The target is an MPN domain-containing protein from an Acidobacteriota bacterium.

Target sequence: MLPRYGARPVEQFGTVLLDTKHRVLKTAILSVGTRDASLVHPREAFREAAGGGAAAVVLFHNHHSGDSTPSAEDLMLTARLVEAGRVMGIDVVDHLVLADARYCSFKEMGRL

Starting minibinder sequence: MPSRSYKEAYKEFLRALREAAGSSSSSSRIRARVSRYLESLIPPEAREEYEEALREVLEEERQ

Modelled complex:
Amino acid sequence: MLPRYGARPVEQFGTVLLDTKHRVLKTAILSVGTRDASLVHPREAFREAAGGGAAAVVLFHNHHSGDSTPSAEDLMLTARLVEAGRVMGIDVVDHLVLADARYCSFKEMGRL
Amino acid sequence: MPSRSYKEAYKEFLRALREAAGSSSSSSRIRARVSRYLESLIPPEAREEYEEALREVLEEERQ
Repeated sequence: MLPRYGARPVEQFGTVLLDTKHRVLKTAILSVGTRDASLVHPREAFREAAGGGAAAVVLFHNHHSGDSTPSAEDLMLTARLVEAGRVMGIDVVDHLVLADARYCSFKEMGRL
Repeated sequence: MPSRSYKEAYKEFLRALREAAGSSSSSSRIRARVSRYLESLIPPEAREEYEEALREVLEEERQ
């Protein structure tokens, strides 16, 4: 029988925009379609934050696998976004990897 | 952006987590866990408002 029933897991990448007191201003979702979320470019990730006057962001994205462990690509993406944020004056507070009912926090893992 | 309250902005985030979680039962659990984590990052004076936002979003989904 066909296990593929039209369900299409779509990776989403988003940013939670924060003010200087870390209050939530907005949540911006990137439409990555079928792209790997690790392919997100800093100009896409920070578009809303830079335009909206955010002082900080929390990054998040999901893994369809159910495994919230960050991939090597996730590590490289996060490092790139942290560096871009430093240049722009927008602090990357954390990156949350979501999978099923689990999440992994880069900050809790000591990778921020 | 002055027309948006912090509570409404947080509800947006909670709804986005539902879409990222992949199932409705998993999304309820992950939203509660992530919300508790994020409460540790936000100012104490805003926490009650964010807890209310979580309750409101979860109630909307039950209906």

Every structure and every verdict on binding here comes from computation rather than measurement.

Is the binder predicted to bind the target better with Y6M+E12Q+A16G+L41I? No, worse than the template, meaning the best design so far, which here is the starting sequence. In the template, binder Tyr6 hydrogen-bonds to target Asp19 and rests against Arg23. Further along the binder's first helix, Glu12 grazes target Lys26 and Thr27, and Ala16 meets target Ile29. In the second helix, Leu41 lies against target Val93 and makes a backbone hydrogen bond to target His22. The mutant cannot be placed reliably on the target. Losing the tyrosine hydroxyl or loosening a helix with glycine could be responsible, but the four substitutions cannot be judged separately.

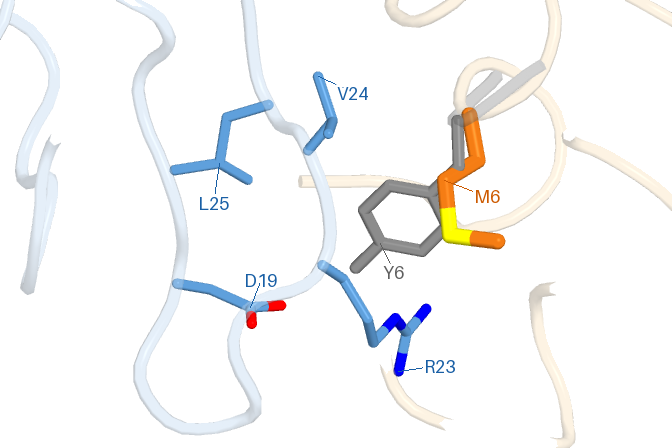
Y6M is shown near target Asp19, Arg23, Val24 and Leu25, with the old side chain gray, the new one orange and the target's residues blue. Throughout, dashed lines are the polar contacts of just the one model drawn; a bond that most other predictions lack is treated as absent in the text.

Suppose someone swaps in F13R. Is that an upgrade for predicted binding? No, a downgrade. Binder Phe13 sits in the first helix, nestled against Val16, Thr27 and Phe60 on the target's strands, with a backbone hydrogen bond to Thr27. With arginine there, no dependable bound arrangement emerges. The likely reason is that this largely nonpolar patch suits an aromatic ring and offers little to compensate for burying a charge.

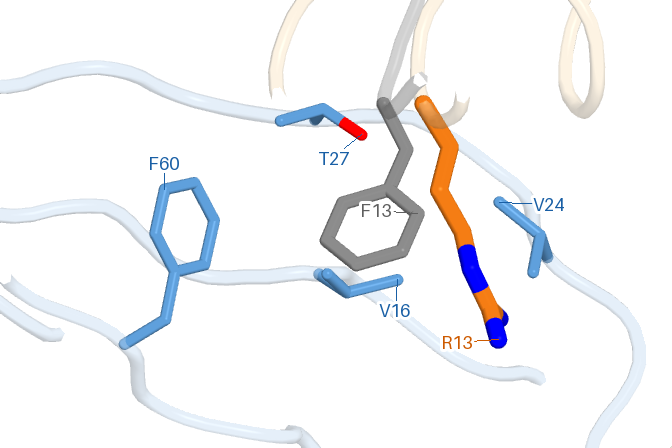
F13R is overlaid on the template's pose beside target Val16, Val24, Thr27 and Phe60.

Is L17K deleterious to modelled binding of the target? Yes, deleterious. Binder Leu17, one helical turn beyond Phe13, makes a hydrophobic contact with target Leu98. The lysine mutant's position on the target is uncertain, so its contacts cannot be read. A charged tip is probably as unwelcome on this nonpolar surface as it is a turn earlier.

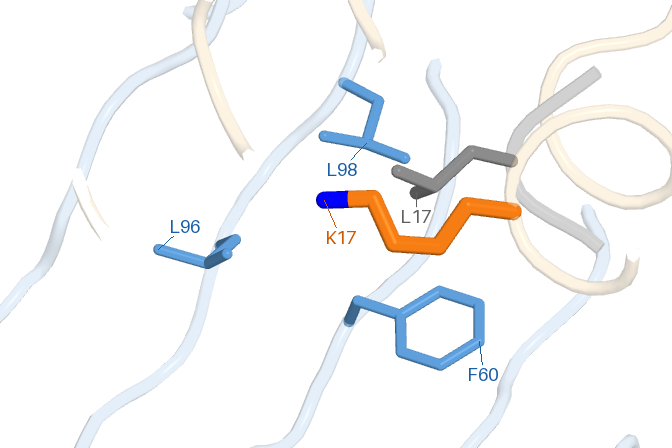
L17K is shown with target Phe60, Leu96 and Leu98.

Would F13M+A16F+A21D+L38A leave the binder binding any differently from the template? Yes, more weakly, according to the prediction. Binder Phe13 and Ala16 normally cover target Val16, Thr27, Phe60 and Ile29, while binder Ala21 only skims target Asp100 and binder Leu38 only skims target Val58. The mutant finds no convincing fit. It may miss the ring at position 13, be crowded at 16, or suffer from an acid placed near target Asp100, but no single cause is isolated.

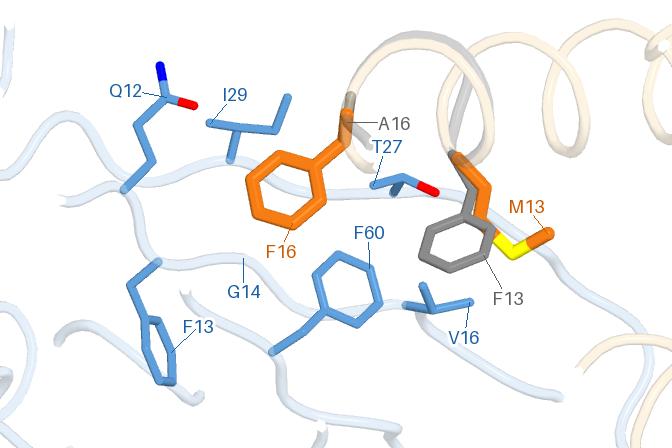
A16F and F13M are shown among target residues including Val16, Thr27, Ile29 and Phe60.

Is the binder expected to bind better with R33I? No, about the same. Arg33, in the binder's second helix, hydrogen-bonds to the backbone of target Ala101 and leans on target Tyr103. Isoleucine keeps the tyrosine contact but cannot make the hydrogen bond. Binder Ser26 also stops pressing against target Asp100, and binder Ile30 loses target Leu98. These losses appear to cost little, which suggests that the arginine's bond is dispensable. The starting design remains the template.

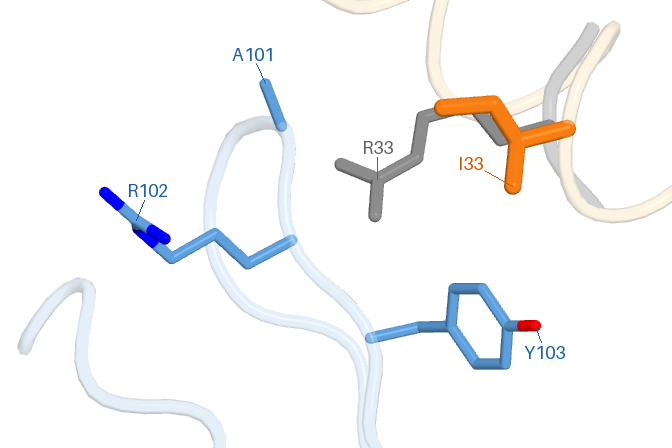
R33I is shown with target Ala101, Arg102 and Tyr103.

Suppose S27G is swapped in. Is that an upgrade for computed binding? Yes, an upgrade. Position 27 lies in the binder's second helix, and neither serine nor glycine makes a lasting contact with the target, so the contacts do not explain the gain. Glycine might let the nearby backbone settle differently, though that is conjecture. S27G is carried forward in the new template.

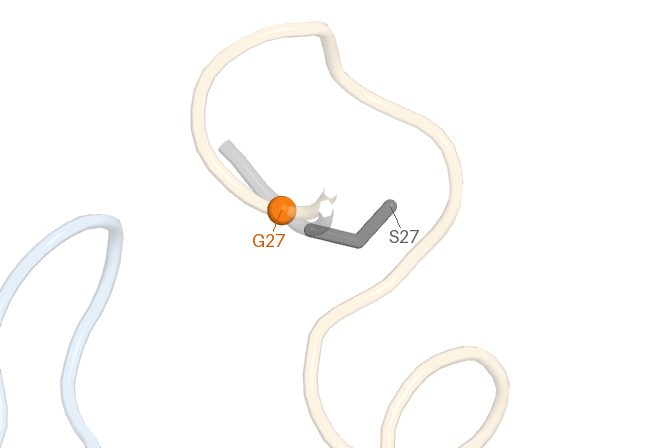
S27G is shown with no target residue close enough to be drawn.

Is E19R deleterious to predicted binding? Yes, it is deleterious. Glu19, in the binder's first helix, merely brushes target Gln12, and arginine brushes both Gln12 and Ile29 of the target. Such faint contacts say little about the decline. Reversing the charge may disturb the electrostatics of the binder or of its approach to the target.

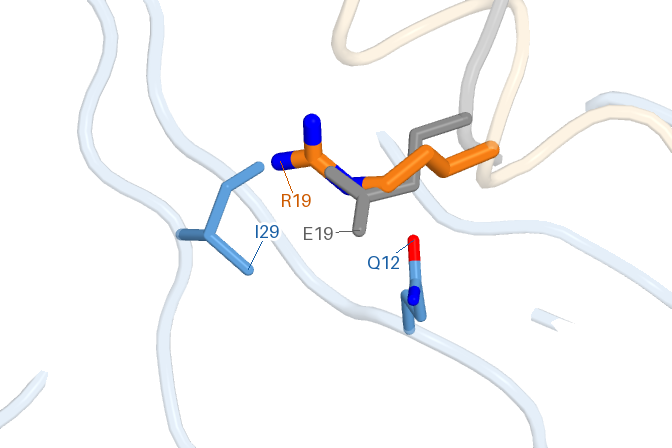
E19R is shown with target Gln12 and Ile29.

Would Y6R leave the binder holding the target any differently from the template? Yes, it is predicted to hold more weakly. Arginine at binder position 6 still lies against target Arg23, but the tyrosine's hydrogen bond to target Asp19 is gone and two positive charges now sit close together. Although an arginine could in principle pair with the aspartate, the model shows no such pairing. The lost bond and the repulsion plausibly account for the result.

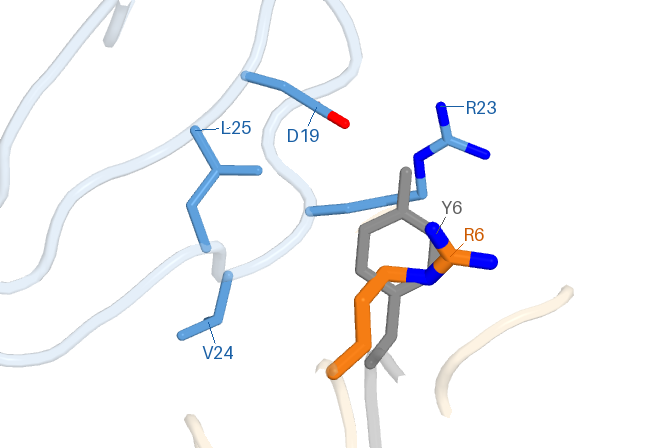
Y6R is shown with target Asp19, Arg23, Val24 and Leu25.

Does the binder bind better in the model with A16I+I30G+L41N+I42L? No, far worse. In the template, binder Ala16 meets target Ile29, binder Ile30 fits against target Leu98, Ala101, Arg102 and Tyr103, and binder Leu41 covers target Val93. Ile42, in a binder loop, just reaches target His22. The mutant has no trustworthy docked position. Glycine at 30 and asparagine at 41 strip hydrophobic surface from both ends of the second helix, a plausible cause, although extra bulk at 16 or the change at 42 may contribute.

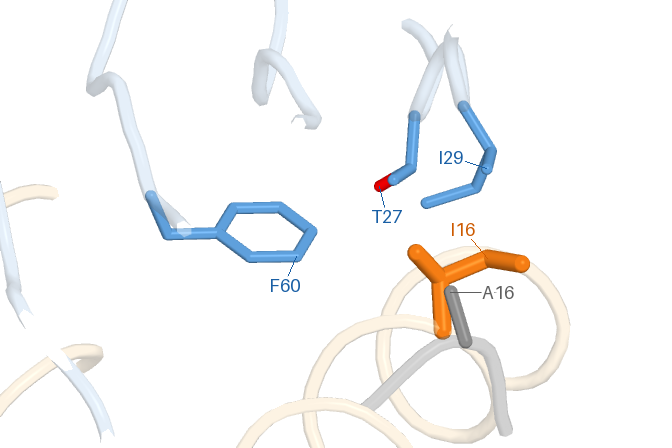
A16I is overlaid on the template's pose beside target Thr27, Ile29 and Phe60.

Suppose someone introduces A9P+E19A+A21R+V34L. Is that an upgrade for expected binding? No, a downgrade. Binder Ala9 tucks against target Val24 and Leu25, and binder Val34 against target Tyr103. Binder Glu19 hardly reaches target Gln12, and binder Ala21 has no regular partner in this template. How the mutant sits on the target is unresolved. Proline is a natural suspect, since it interrupts the backbone hydrogen bonding of a helix, but it is not tested alone.

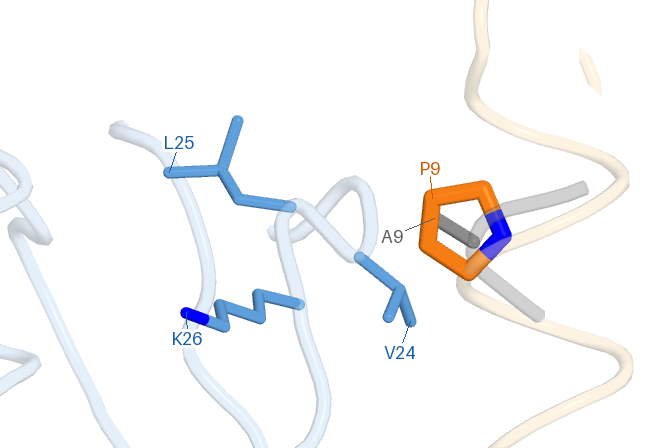
A9P is shown with target Val24, Leu25 and Lys26.

Is P43W deleterious to computed binding? No, it is neutral. Proline and tryptophan at this binder loop position both rest on target Arg23. Elsewhere, binder Phe13 gains a backbone hydrogen bond to target Thr27, binder Leu17 gains contact with target Leu98, and binder Tyr37 gains a hydrogen bond to target Ser105. In exchange, binder Tyr6 and Tyr50 lose their hydrogen bonds to target Asp19 and the target Val24 backbone, respectively. The gains and losses seem to cancel, and the template keeps its proline.

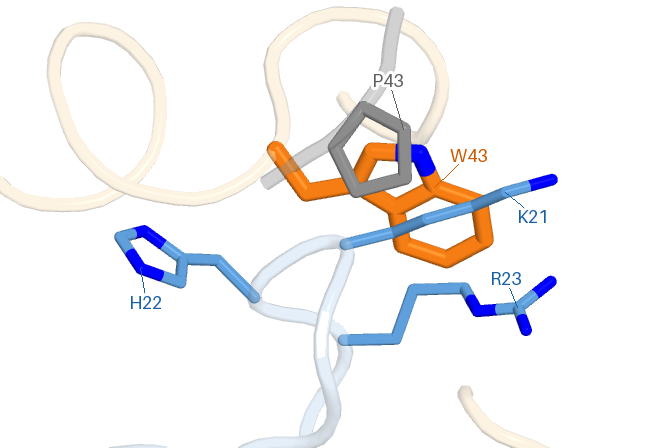
P43W is shown with target Lys21, His22 and Arg23.

Would L38M leave the binder binding any differently from the template? Yes, it is predicted to bind far more strongly. Leu38, in the binder's second helix, sits against target Val58 in this template, whereas methionine only grazes target Val24. Meanwhile, binder Leu17 picks up contact with target Leu98. The methionine's own contacts do not explain so large a gain, though its flexible, unbranched side chain may let the helices seat more comfortably. The template now carries S27G+L38M.

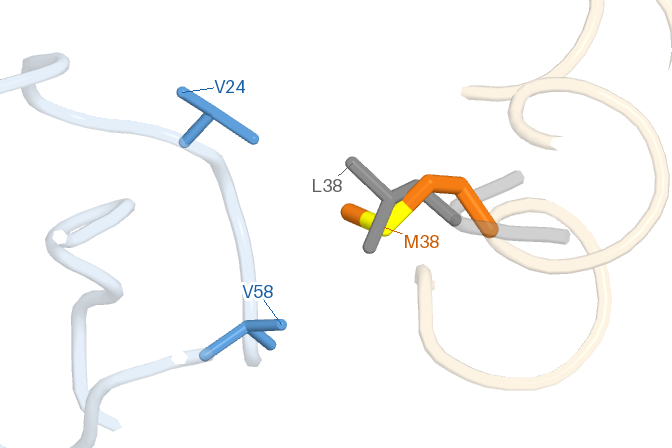
L38M is shown with target Val24 and Val58.

Is the binder predicted to bind better with A21L+R33S+I42V+E45A? Yes, better. Binder Ala21 only skims target Asp100, but leucine there settles against target Leu98. Binder Val42 lies against target His22 and Arg23, where isoleucine just reaches His22. Binder Ser33 gives up the hydrogen bond to target Ala101 and most of the contact with Tyr103, and Ala45, in the binder's third helix, loses the glutamate's faint touch on target Arg23.

Other contacts shift as well. Binder Tyr6 adds a hydrogen bond to target Arg23, binder Leu17 moves from target Leu98 to Phe60, and binder Met38 meets target Val58. Binder Tyr37 and Pro43 come away from target Tyr103 and Arg23, respectively. Fuller coverage of the nonpolar strands may explain the gain, but the credit belongs to the set, and all four substitutions join the template.

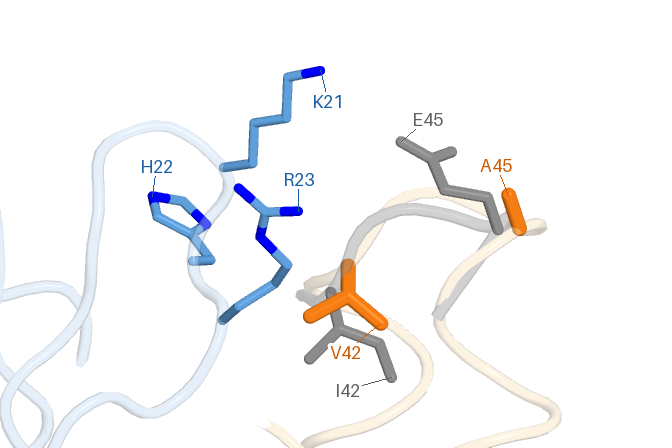
I42V and E45A are shown with target Lys21, His22 and Arg23.

Suppose E19R is swapped into this template. Is that an upgrade for modelled binding? No, a large downgrade. Binder Glu19 still has only a glancing contact with target Gln12, yet the arginine mutant can no longer be positioned with any certainty. The direct contacts again offer no explanation. A penalty in two different templates suggests that arginine's charge or size is poorly tolerated here.

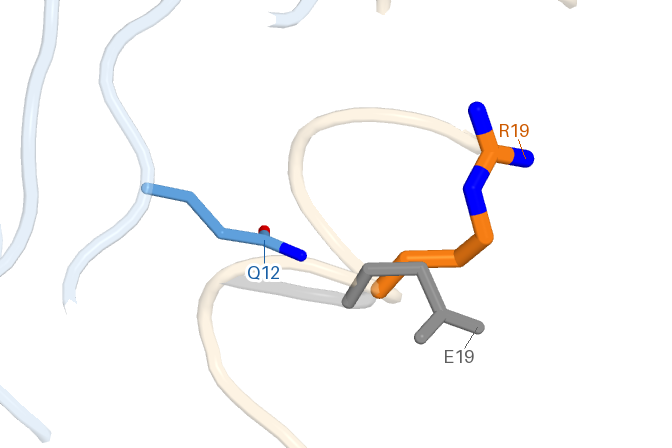
E19R is overlaid on the template's pose beside target Gln12.

Is A32L deleterious to predicted binding of the target? No, it is neutral. Position 32, in the binder's second helix, has no persistent contact with the target as either alanine or leucine. The added hydrophobic bulk presumably has no target surface to cover, and the template keeps alanine.

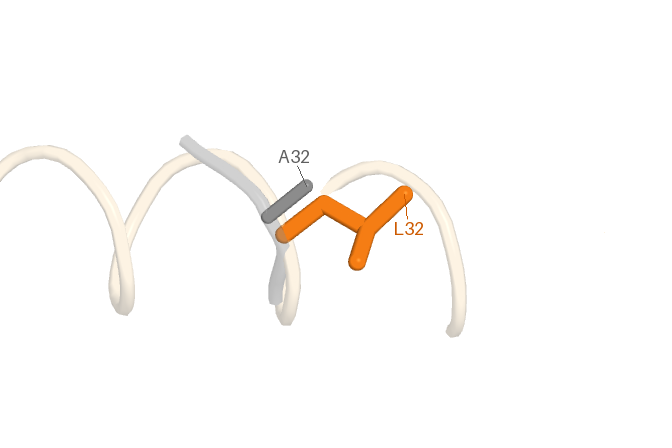
A32L is shown with no target residue near enough to be drawn.

Would E12D leave the binder binding any differently from the template? No, essentially no differently in the prediction. Neither glutamate nor aspartate at binder position 12 engages the target consistently. The substitution shortens the side chain while preserving its charge, which probably leaves the interface undisturbed. It is not carried forward.

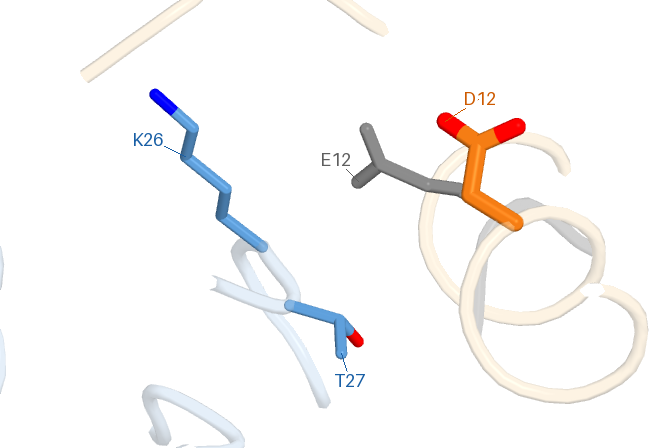
E12D is shown with target Lys26 and Thr27.

Is the binder expected to bind better with Y6R in the present template? No, far worse. Binder Tyr6 now hydrogen-bonds to both Asp19 and Arg23 of the target and lies against its Arg23 and Leu25. The arginine mutant yields no reliable complex. As before, the likely trouble is the loss of the tyrosine's interactions together with a positive charge beside target Arg23, and here there may be more to lose.

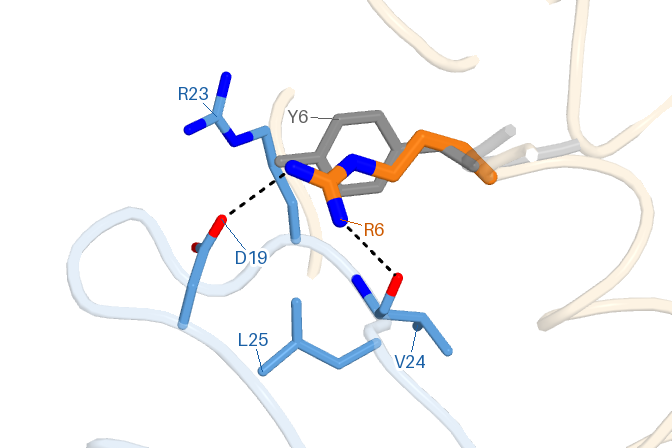
Y6R is shown beside target Asp19, Arg23, Val24 and Leu25.

The best design overall carries A21L+S27G+R33S+L38M+I42V+E45A. It is predicted to bind far better than the starting design, and its interface is modelled with confidence.

Final sequence: MPSRSYKEAYKEFLRALREALGSSSSGSRIRASVSRYMESLVPPAAREEYEEALREVLEEERQ

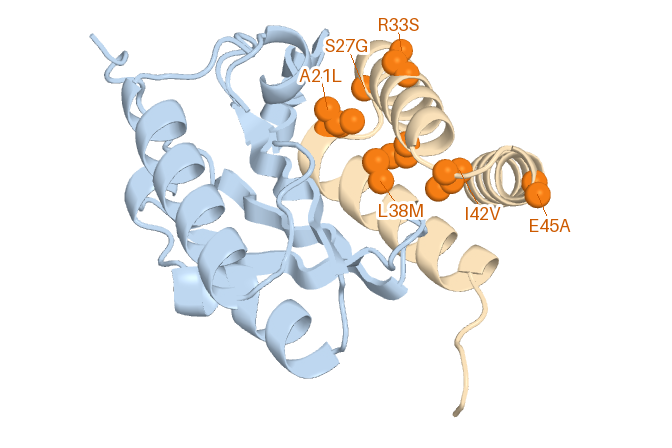
The whole final complex is shown with the target pale blue, the binder pale orange and the side chains that differ from the start as orange spheres.

The predictions favor a binder that lays nonpolar side chains across this target's strands. On the binder's first helix, aromatic Phe13 covers target Val16 and Phe60, while Leu17 and Leu21 meet target Phe60 and Leu98, respectively. Small alanines at binder positions 9, 16 and 20 fit close to the target, at Val24 and Leu25, at Ile29 and at Asn62. On the second helix, Ile30 and Val34 share target Tyr103, and Leu41 covers target Val93. Methionine at 38, beside target Val58, and glycine at 27, without a target partner, are each favored as single substitutions. Binder Leu21, Ser33, Val42 and Ala45 are supported only as a group.

Around that core, the favored design uses hydroxyl-bearing side chains for hydrogen bonds. Binder Tyr6, bonded to target Asp19 and Arg23, has the clearest support. Binder Ser24, Tyr37 and Tyr50 bond to target Asp100, Asp94 and the Val24 backbone, respectively, though no mutant tests them. The predictions show no benefit from leucine at binder position 32, tryptophan at 43 or aspartate at 12. They argue against arginine at 6, 13 or 19 and lysine at 17 and, less certainly, against proline within the first helix or the loss of hydrophobic side chains at 30 and 41.